Biochemist: An arginine stands out on a strand of the target, a carbohydrate kinase PfkB domain-containing protein from Chloroflexota, at a site otherwise rich in nonpolar residues. How does our 92-residue minibinder meet it?

Target: MIVVVGTVSARSDGASYGASGYAATMAFALASAGESVEMVSKVGVDTAGEALITQFSAAGIGHVALIRDGARATAVDGAGVLEMDAADLQLALRYLTSFDAVLLVDPIDDSVVATVLDACTYVGARLVVTRPEGSSAAGVPSGDRGDSAPPLEVARPAGDPGAVTDLLVALLVPDHQSPAAH

Starting binder: DEDEEIDEEELEELEEEAEELLEEMEEIYEEIKEEELDDEELRKKSKRFMKLANKFLKIAVKLLKVFSKDMLGQLKKAVLYIKFIMNFIYNR

Computed backbone of the complex, before any changes:
């Protein structure tokens, strides 16, 4: 099972909402590759949030650990993204008893990275962190973090080349690929 | 367009550096596989491997900016090999 952690946005086309944001892009790419995927994100308790959950479900993407925020609206067209802090993720990841890998998309600070790395170390999962190239936002520390091996880091160039997505998929897929299933 | 190739000399240097990193990672893999390492030695080599893997991934992203099907295919093979070594180390 591959866990994707990151913000999502509802893309409006006037008639309905579609899931957008790089975390959603990766979750759909991994599910299309036949992997078992869990989405960890934050959405509001509103029509846009329900649409995102419906789309994850339709793609076979689990959302057991997805956070529903009754006080804030689901992000629309990339505006007002609902960030997750270390406390959010510590609580959310407790709902997941085992996983093979985590993709952490655009972490807000070092404490988020440390919290997710601790969870990955505990269950023996791979951690891949990705963020925009040249981002000054908190990333993966380059130094020693106790006994844990550091996570892998992949910076994304501007313009969202699909080639980096293919590279990330290759990093995240288990050695013994899950049976080909939709 | 032909100008997508940033600099043929720079591209060759990046490819050579990537190959050297893969060779160094493979040396660490062979050491971990063939030697009886205590926990501290294994931890030290594993951290060195992950640092090399991250250097390789930075180069891979640069190489993907000059996208070609051949380049993507080669990088995916290398990433799969790195992932195989990571899983070997983890399960040791």
């Amino acid at each position: 099972m591959i866990v994707v952690v990151g913000t999502v946005s509802a893309r409006s086309d006037g008639a309905s909402y579609g899931a957008s944001g790089y975390a959603a892009t990766m979750a759909f790419a991994l599910a299309s590759a036949g992997e078992s995927v869990e989405m960890v994100s934050k959405v509001g308790v509103d029509t846009a949030g329900e649409a995102l959950i419906t789309q994850f479900s339709a793609a076979g993407i689990g959302h057991v650990a997805l956070i529903r925020d009754g006080a804030r609206a689901t992000a629309v067209d990339g505006a007002g993204v609902l960030e997750m802090d270390a406390a959010d993720l510590q609580l959310a990841l407790r709902y997941l008893t085992s996983f093979d890998a985590v993709l952490l998309v655009d972490p807000i600070d070092d404490s988020v990275v440390a919290t997710v790395l601790d969870a990955c170390t505990y269950v023996g999962a791979r951690l891949v962190v990705t963020r925009p190239e040249g981002s000054s936002a908190a990333g993966v520390p380059s130094g020693d973090r106790g006994d844990s091996a550091p996570p892998l880091e992949v910076a994304r160039p501007a313009g969202d080349p699909g080639a980096v997505t293919d590279l990330l998929v290759a990093l995240l897929v288990p050695d013994h690929q899950s049976p080909a299933a939709h | 367009d032909e100008d997508e190739e940033i600099d043929e000399e720079e591209l060759e240097e990046l490819e050579e550096e990537a190959e050297e990193l893969l060779e160094e990672m493979e040396e660490i893999y062979e050491e971990i596989k063939e030697e009886e390492l205590d926990d501290e030695e294994l931890r030290k080599k594993s951290k060195r491997f992950m640092k090399l893997a991250n250097k390789f991934l930075k180069i891979a992203v640069k190489l993907l900016k000059v996208f070609s099907k051949d380049m993507l295919g080669q990088l995916k093979k290398a990433v799969l090999y790195i992932k195989f070594i990571m899983n070997f180390i983890y399960n040791r």

Structural biologist: Every structure and binding outcome here is computed, not measured. The arginine is Arg126; all the target residues we discuss are numbered 100 or above, and lower numbers belong to the binder. From binder helix 3, Lys83 and Met86 rest against Arg126, and Asn87 hydrogen-bonds to it. From helix 2, Met50 and Leu57 cover the target's strand residue Leu152.

Biochemist: What happens with R43P+L57K+L72I?

Structural biologist: Computed binding goes down sharply, and no reliable pose emerges. Originally, Arg43 forms a salt bridge with Asp147, Leu57 lies against Leu152 and Leu171, and Leu72 touches Asp166. Burying lysine's charge among leucines could be costly, as could proline in a helix, but neither is tested alone.

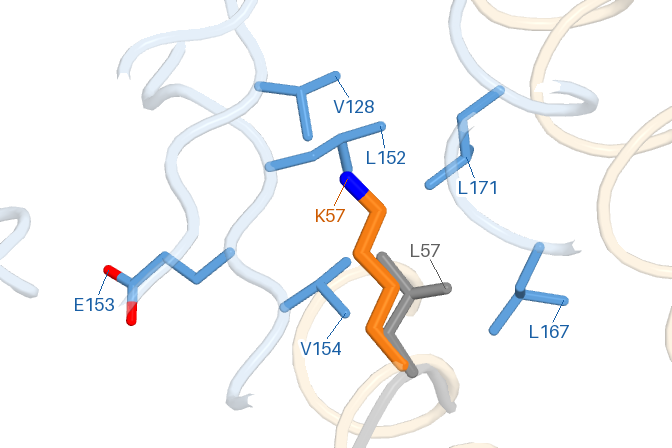
L57K laid onto the earlier pose, with the old side chain gray, the new one orange, and target residues including Leu152 and Leu171 blue. Dashes in these pictures mark polar contacts in a single prediction; the text goes by what most predictions agree on, which may be fewer bonds.

Biochemist: How does R43K+K65Q+V79M compare with the start?

Structural biologist: The modelled interaction gets weaker. Lys43 preserves the Asp147 salt bridge, and Met79 keeps valine's partners on the target helix. Neutral Gln65 trades the Glu133 salt bridge for contact with Pro157, while Leu64 leaves Ala163 and Val164. Either loss might contribute.

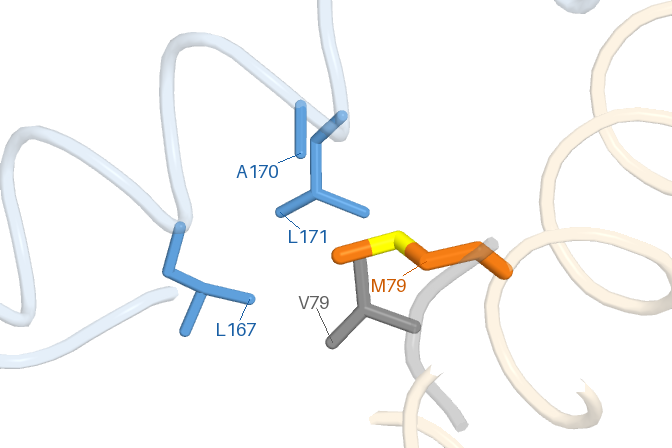
V79M beside the target's Leu167, Ala170 and Leu171.

Biochemist: And the single mutation A60E?

Structural biologist: It is predicted to diminish binding. Ala60, on helix 2, grazes Leu167; glutamate finds no lasting partner, and Leu64 loses Val164. A carboxylate probably suits this nonpolar neighbourhood poorly.

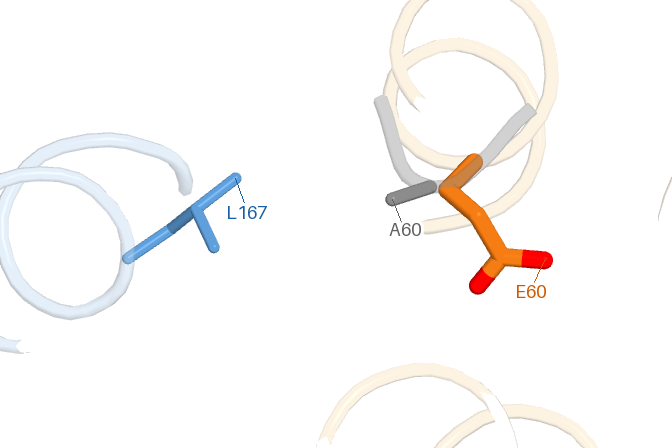
A60E near the target's Leu167.

Biochemist: What about M50I+A60I+N87R?

Structural biologist: Computed binding goes down. Branched Ile50 keeps Pro150 and Leu152 but lacks methionine's contact with Ala149. Ile60 makes no stable contact, and Arg87 gives up the hydrogen bond to Arg126, whose like charge may repel it.

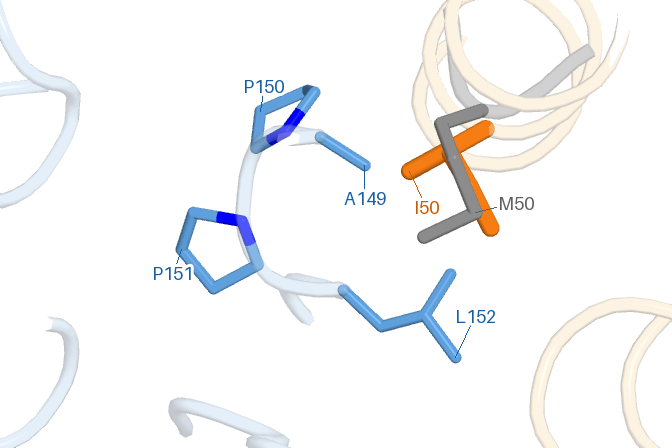
M50I with the target's Ala149, Pro150 and Leu152.

Biochemist: How does E40K+S46D+K83R fare?

Structural biologist: The modelled interaction gets stronger, making this candidate the incumbent, our best so far. Where Ser46 has no steady partner, Asp46 forms a salt bridge with Arg126, although Asn87's hydrogen bond disappears. Arg83 keeps lysine's hydrogen bonds to the Ala170 and Val173 backbone, but leaves Arg126 and lies along Val173, Pro174 and Asp175. Position 40 stays off the interface. Better charge pairing around Arg126 is plausible, though no single mutation can take the credit.

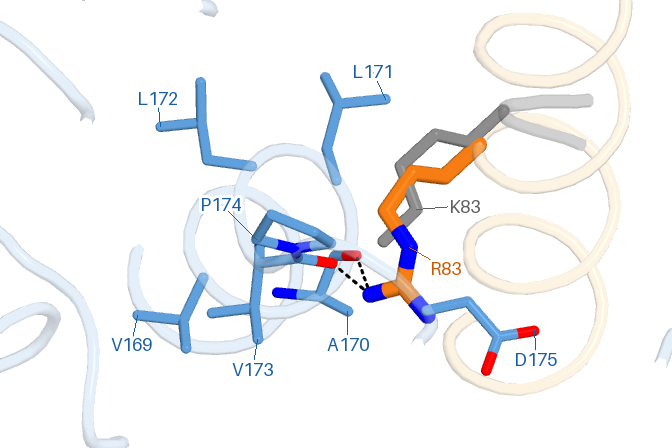
K83R with the target segment from Val169 to Asp175.

Biochemist: What does F67T do on that background?

Structural biologist: Computed binding stays about level, and the mutation is not kept. In this comparison, neither side chain at that binder loop position holds a target contact.

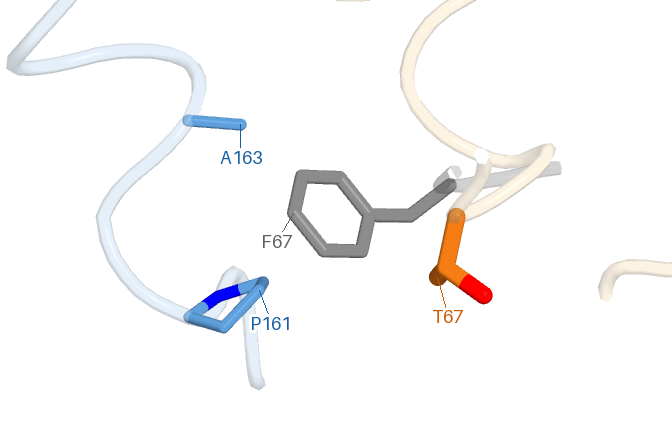
F67T near the target's Pro161 and Ala163.

Biochemist: And R43V+V79Y+Y90W?

Structural biologist: This candidate is predicted to diminish binding greatly. Val43 still touches Asp147 but cannot pair with its charge. Tyr79 loses Leu171, perhaps through excess bulk. Trp90 moves onto Arg126, abandoning tyrosine's packing and backbone hydrogen bond at Gly124.

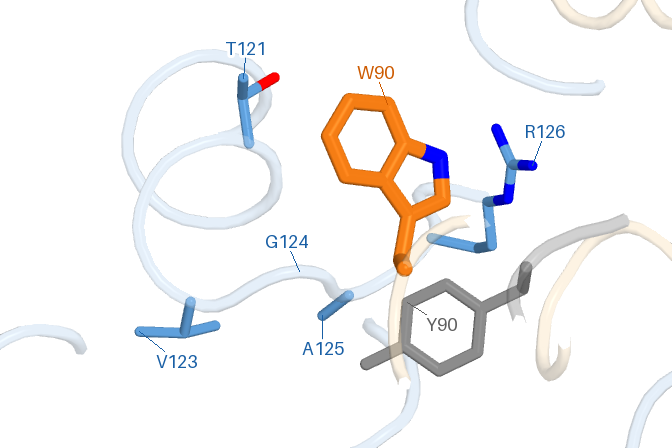
Y90W beside the target's Gly124, Ala125 and Arg126.

Biochemist: What comes of V61I+L80V+I89M?

Structural biologist: The modelled interaction is essentially unchanged, so the incumbent stays. These conservative swaps preserve their contacts: Ile61 with Pro157, Val80 with Ala170, and Met89 marginally with Arg126. Val80 also reaches Asp175.

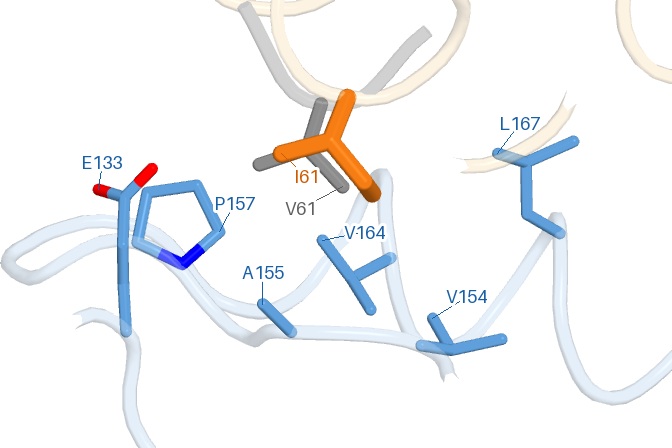
V61I near the target's Val154, Pro157 and Val164.

Biochemist: What about V79A?

Structural biologist: Computed binding goes up, and this becomes the incumbent. Alanine on helix 3 gives up Leu167 but retains Ala170 and Leu171, while the binder's Leu57 and Ile82 both gain contact with Leu171. The mutation acts alone here; the smaller side chain probably lets its neighbours settle against the target helix.

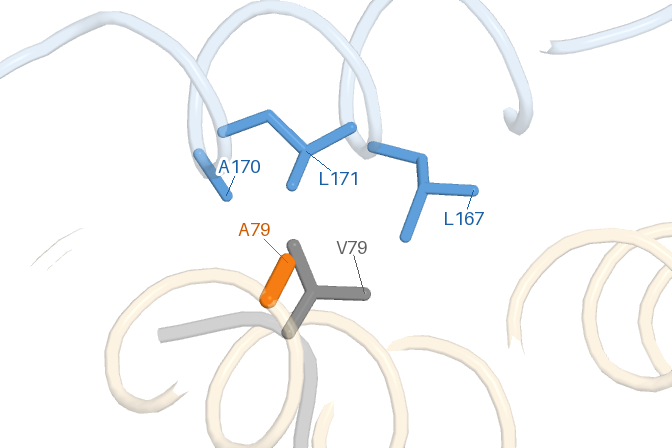
V79A facing the target's Leu167, Ala170 and Leu171.

Biochemist: How does L57Y+Y81L+I89M compare with that?

Structural biologist: The modelled interaction gets much weaker. Tyr57 adds Val154 and Leu167 to leucine's partners, but Ile82 loses Leu171 and Met86 loses Leu152, suggesting that the ring crowds its neighbours. Leu81 drops tyrosine's faint contact with Pro179 and Ala180, and position 89 still skims Arg126.

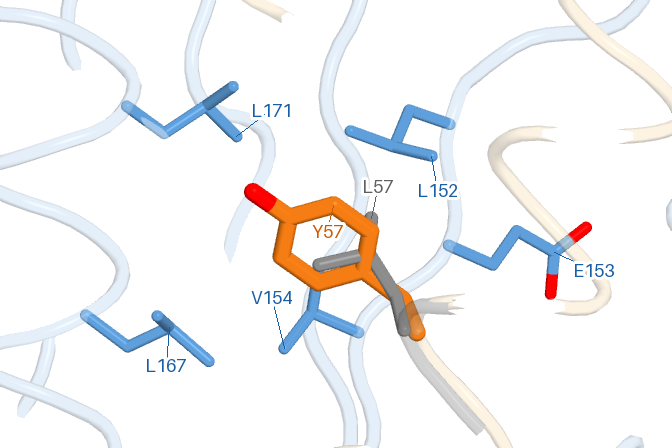
L57Y among the target's Leu152, Val154, Leu167 and Leu171.

Biochemist: And M50L+A53M+I89M?

Structural biologist: Computed binding goes down steeply, leaving no trustworthy pose to inspect. In the incumbent, Met50 spans Arg126, Ala149, Pro150 and Leu152, while Ala53 just brushes Leu152 and Ile89 is peripheral. Branching at 50 or added bulk at 53 may spoil the fit around Leu152.

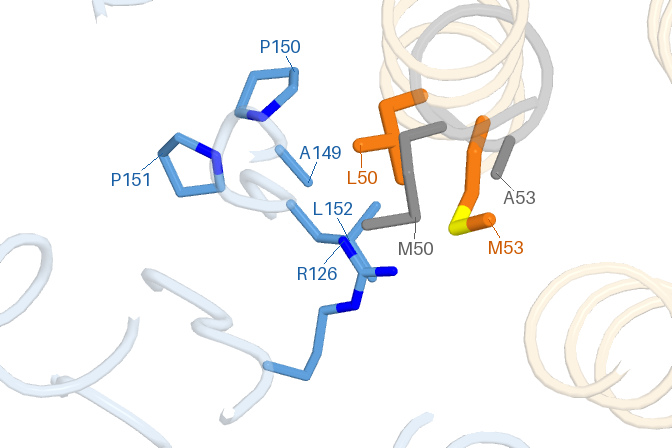
M50L+A53M near the target's Arg126, Pro150 and Leu152.

Biochemist: What does R43K+L80D+M86W give?

Structural biologist: A much weaker modelled interaction. Position 43 remains only loosely in touch with Asp147, and charged Asp80 loses leucine's packing against Ala170. Trp86 reaches Asp100 and still touches Arg126, but forfeits Leu152 and the backbone hydrogen bond with Arg126. Its indole may be too large for methionine's place.

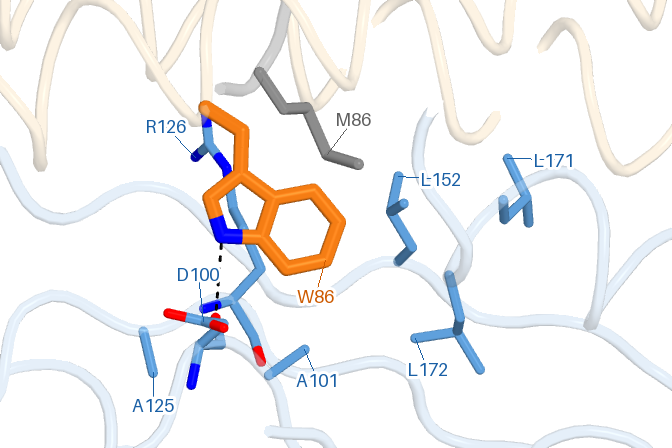
M86W with the target's Asp100, Arg126 and Leu152.

Biochemist: How about R43E+A60I+A79K?

Structural biologist: Together they are predicted to diminish binding severely. The binder shifts, with Glu43 against the like-charged Asp147, Ile60 against Leu167, and Lys79 detached from Ala170 and Leu171. The salt bridge from Asp46 to Arg126 also breaks. Both new charges look poorly placed, though their effects cannot be separated.

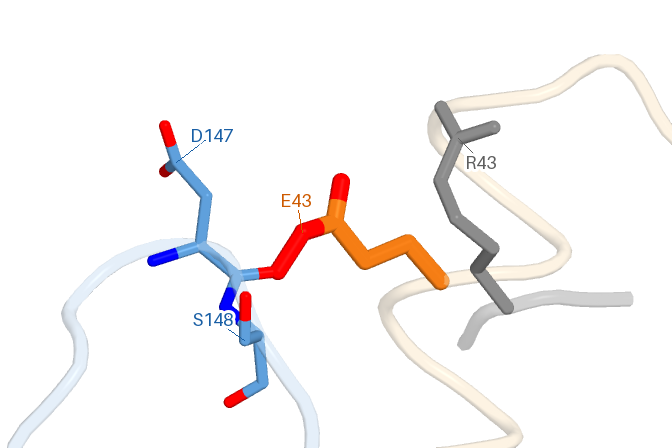
R43E beside the target's Asp147 and Ser148.

Biochemist: What happens with E26V+F67H+L80K?

Structural biologist: Computed binding goes down. In this incumbent, Phe67 rests on Pro161 and Ala163, contacts that the more polar histidine lacks. Lys80 leaves Ala170 for Pro179, and position 26, on helix 1, stays out of contact. Leu57 also loses Leu171, so poorer nonpolar packing may be responsible.

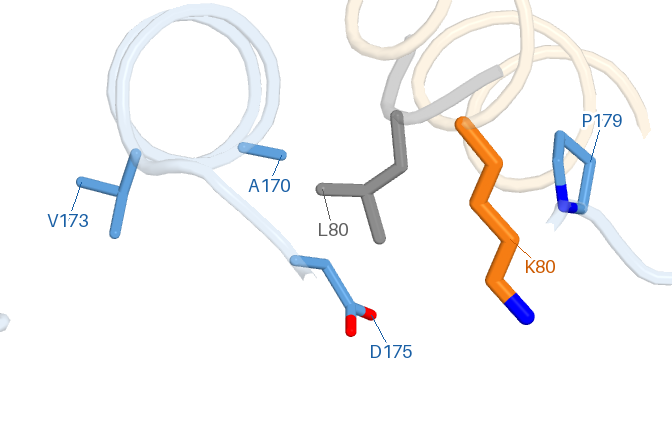
L80K with the target's Ala170, Asp175 and Pro179.

Biochemist: And Y29R+L57G+F84Y?

Structural biologist: The modelled interaction gets far weaker. Gly57 has no side chain to offer Leu152 and Leu171, and Tyr84 loses phenylalanine's contact with Pro179. Position 29 engages the target in neither form. Glycine probably leaves a cavity and may loosen helix 2.

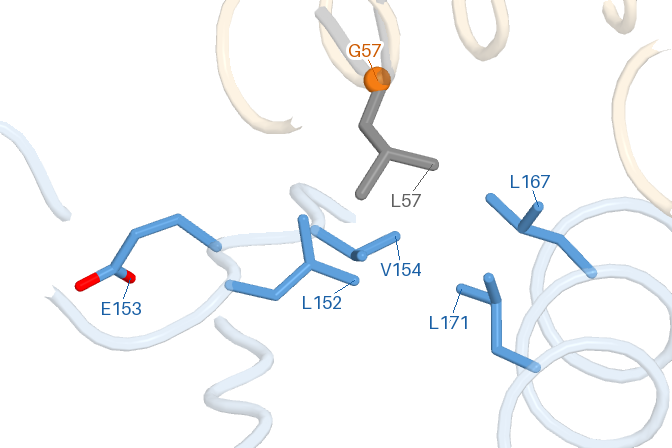
L57G opposite the target's Leu152 and Leu171.

Biochemist: How does M50S+A79M+M86F fare?

Structural biologist: Computed binding goes down a long way. Small, polar Ser50 retains only Pro150. Met79 adds Leu167, but Leu57 loses Leu171, consistent with crowding. Phe86 keeps methionine's packing partners without the backbone hydrogen bond to Arg126.

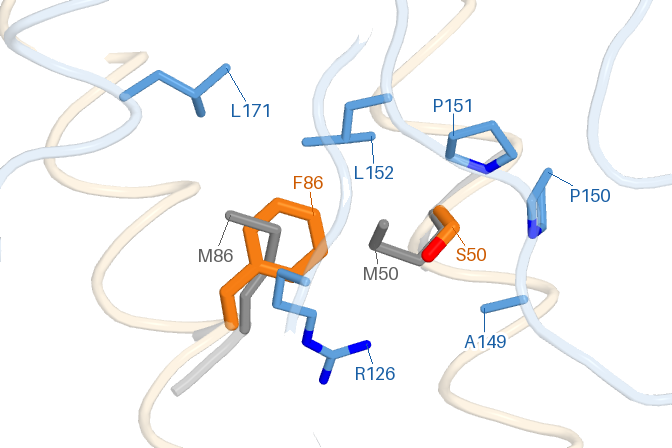
M50S+M86F around the target's Arg126, Pro150 and Leu152.

Biochemist: Which design comes out best overall?

Structural biologist: The one carrying E40K+S46D+V79A+K83R. Its modelled interaction is far stronger than the starting binder's, and its interface is confidently predicted.

Final binder: DEDEEIDEEELEELEEEAEELLEEMEEIYEEIKEEELDDKELRKKDKRFMKLANKFLKIAVKLLKVFSKDMLGQLKKAALYIRFIMNFIYNR

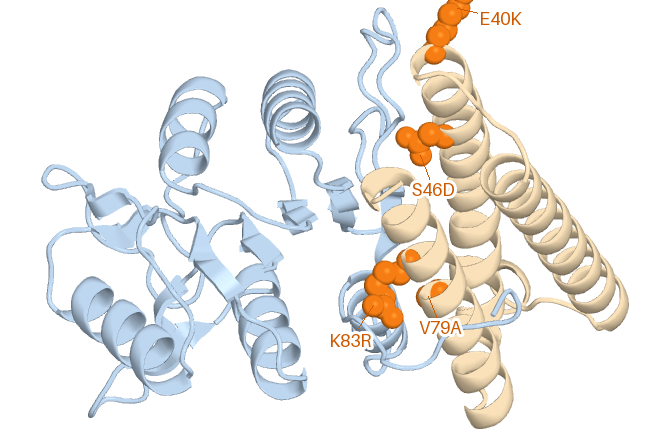
The whole final complex, with the target pale blue, the binder pale orange, and the side chains of E40K+S46D+V79A+K83R as orange spheres.

Biochemist: So what does this target want from a binder?

Structural biologist: The predictions favor a closely fitted nonpolar face on helices 2 and 3. Flexible Met50 and Met86 cover the target's Arg126 and Leu152, Leu57 bridges Leu152 and Leu171, and a small alanine at 79 appears to make room for packing on Leu171. Leu64, Phe67, Leu80 and Ile82 extend that surface along the target helix.

Around it, they favor matched polar groups: Asp46 opposite Arg126 together with Arg83 along the Val173 loop, Asn54 bonding to the backbone of Pro151 and Glu153, and Lys47 and Lys65 pairing with Asp144 and Glu133.

They disfavor glutamate at 60 and, on the less certain evidence of combined mutations, charge at 57, 79 or 80, glycine at 57, aromatic bulk at 57, 79 or 86, and replacing Met50. A larger side chain that gains contacts for itself can cost its neighbours theirs.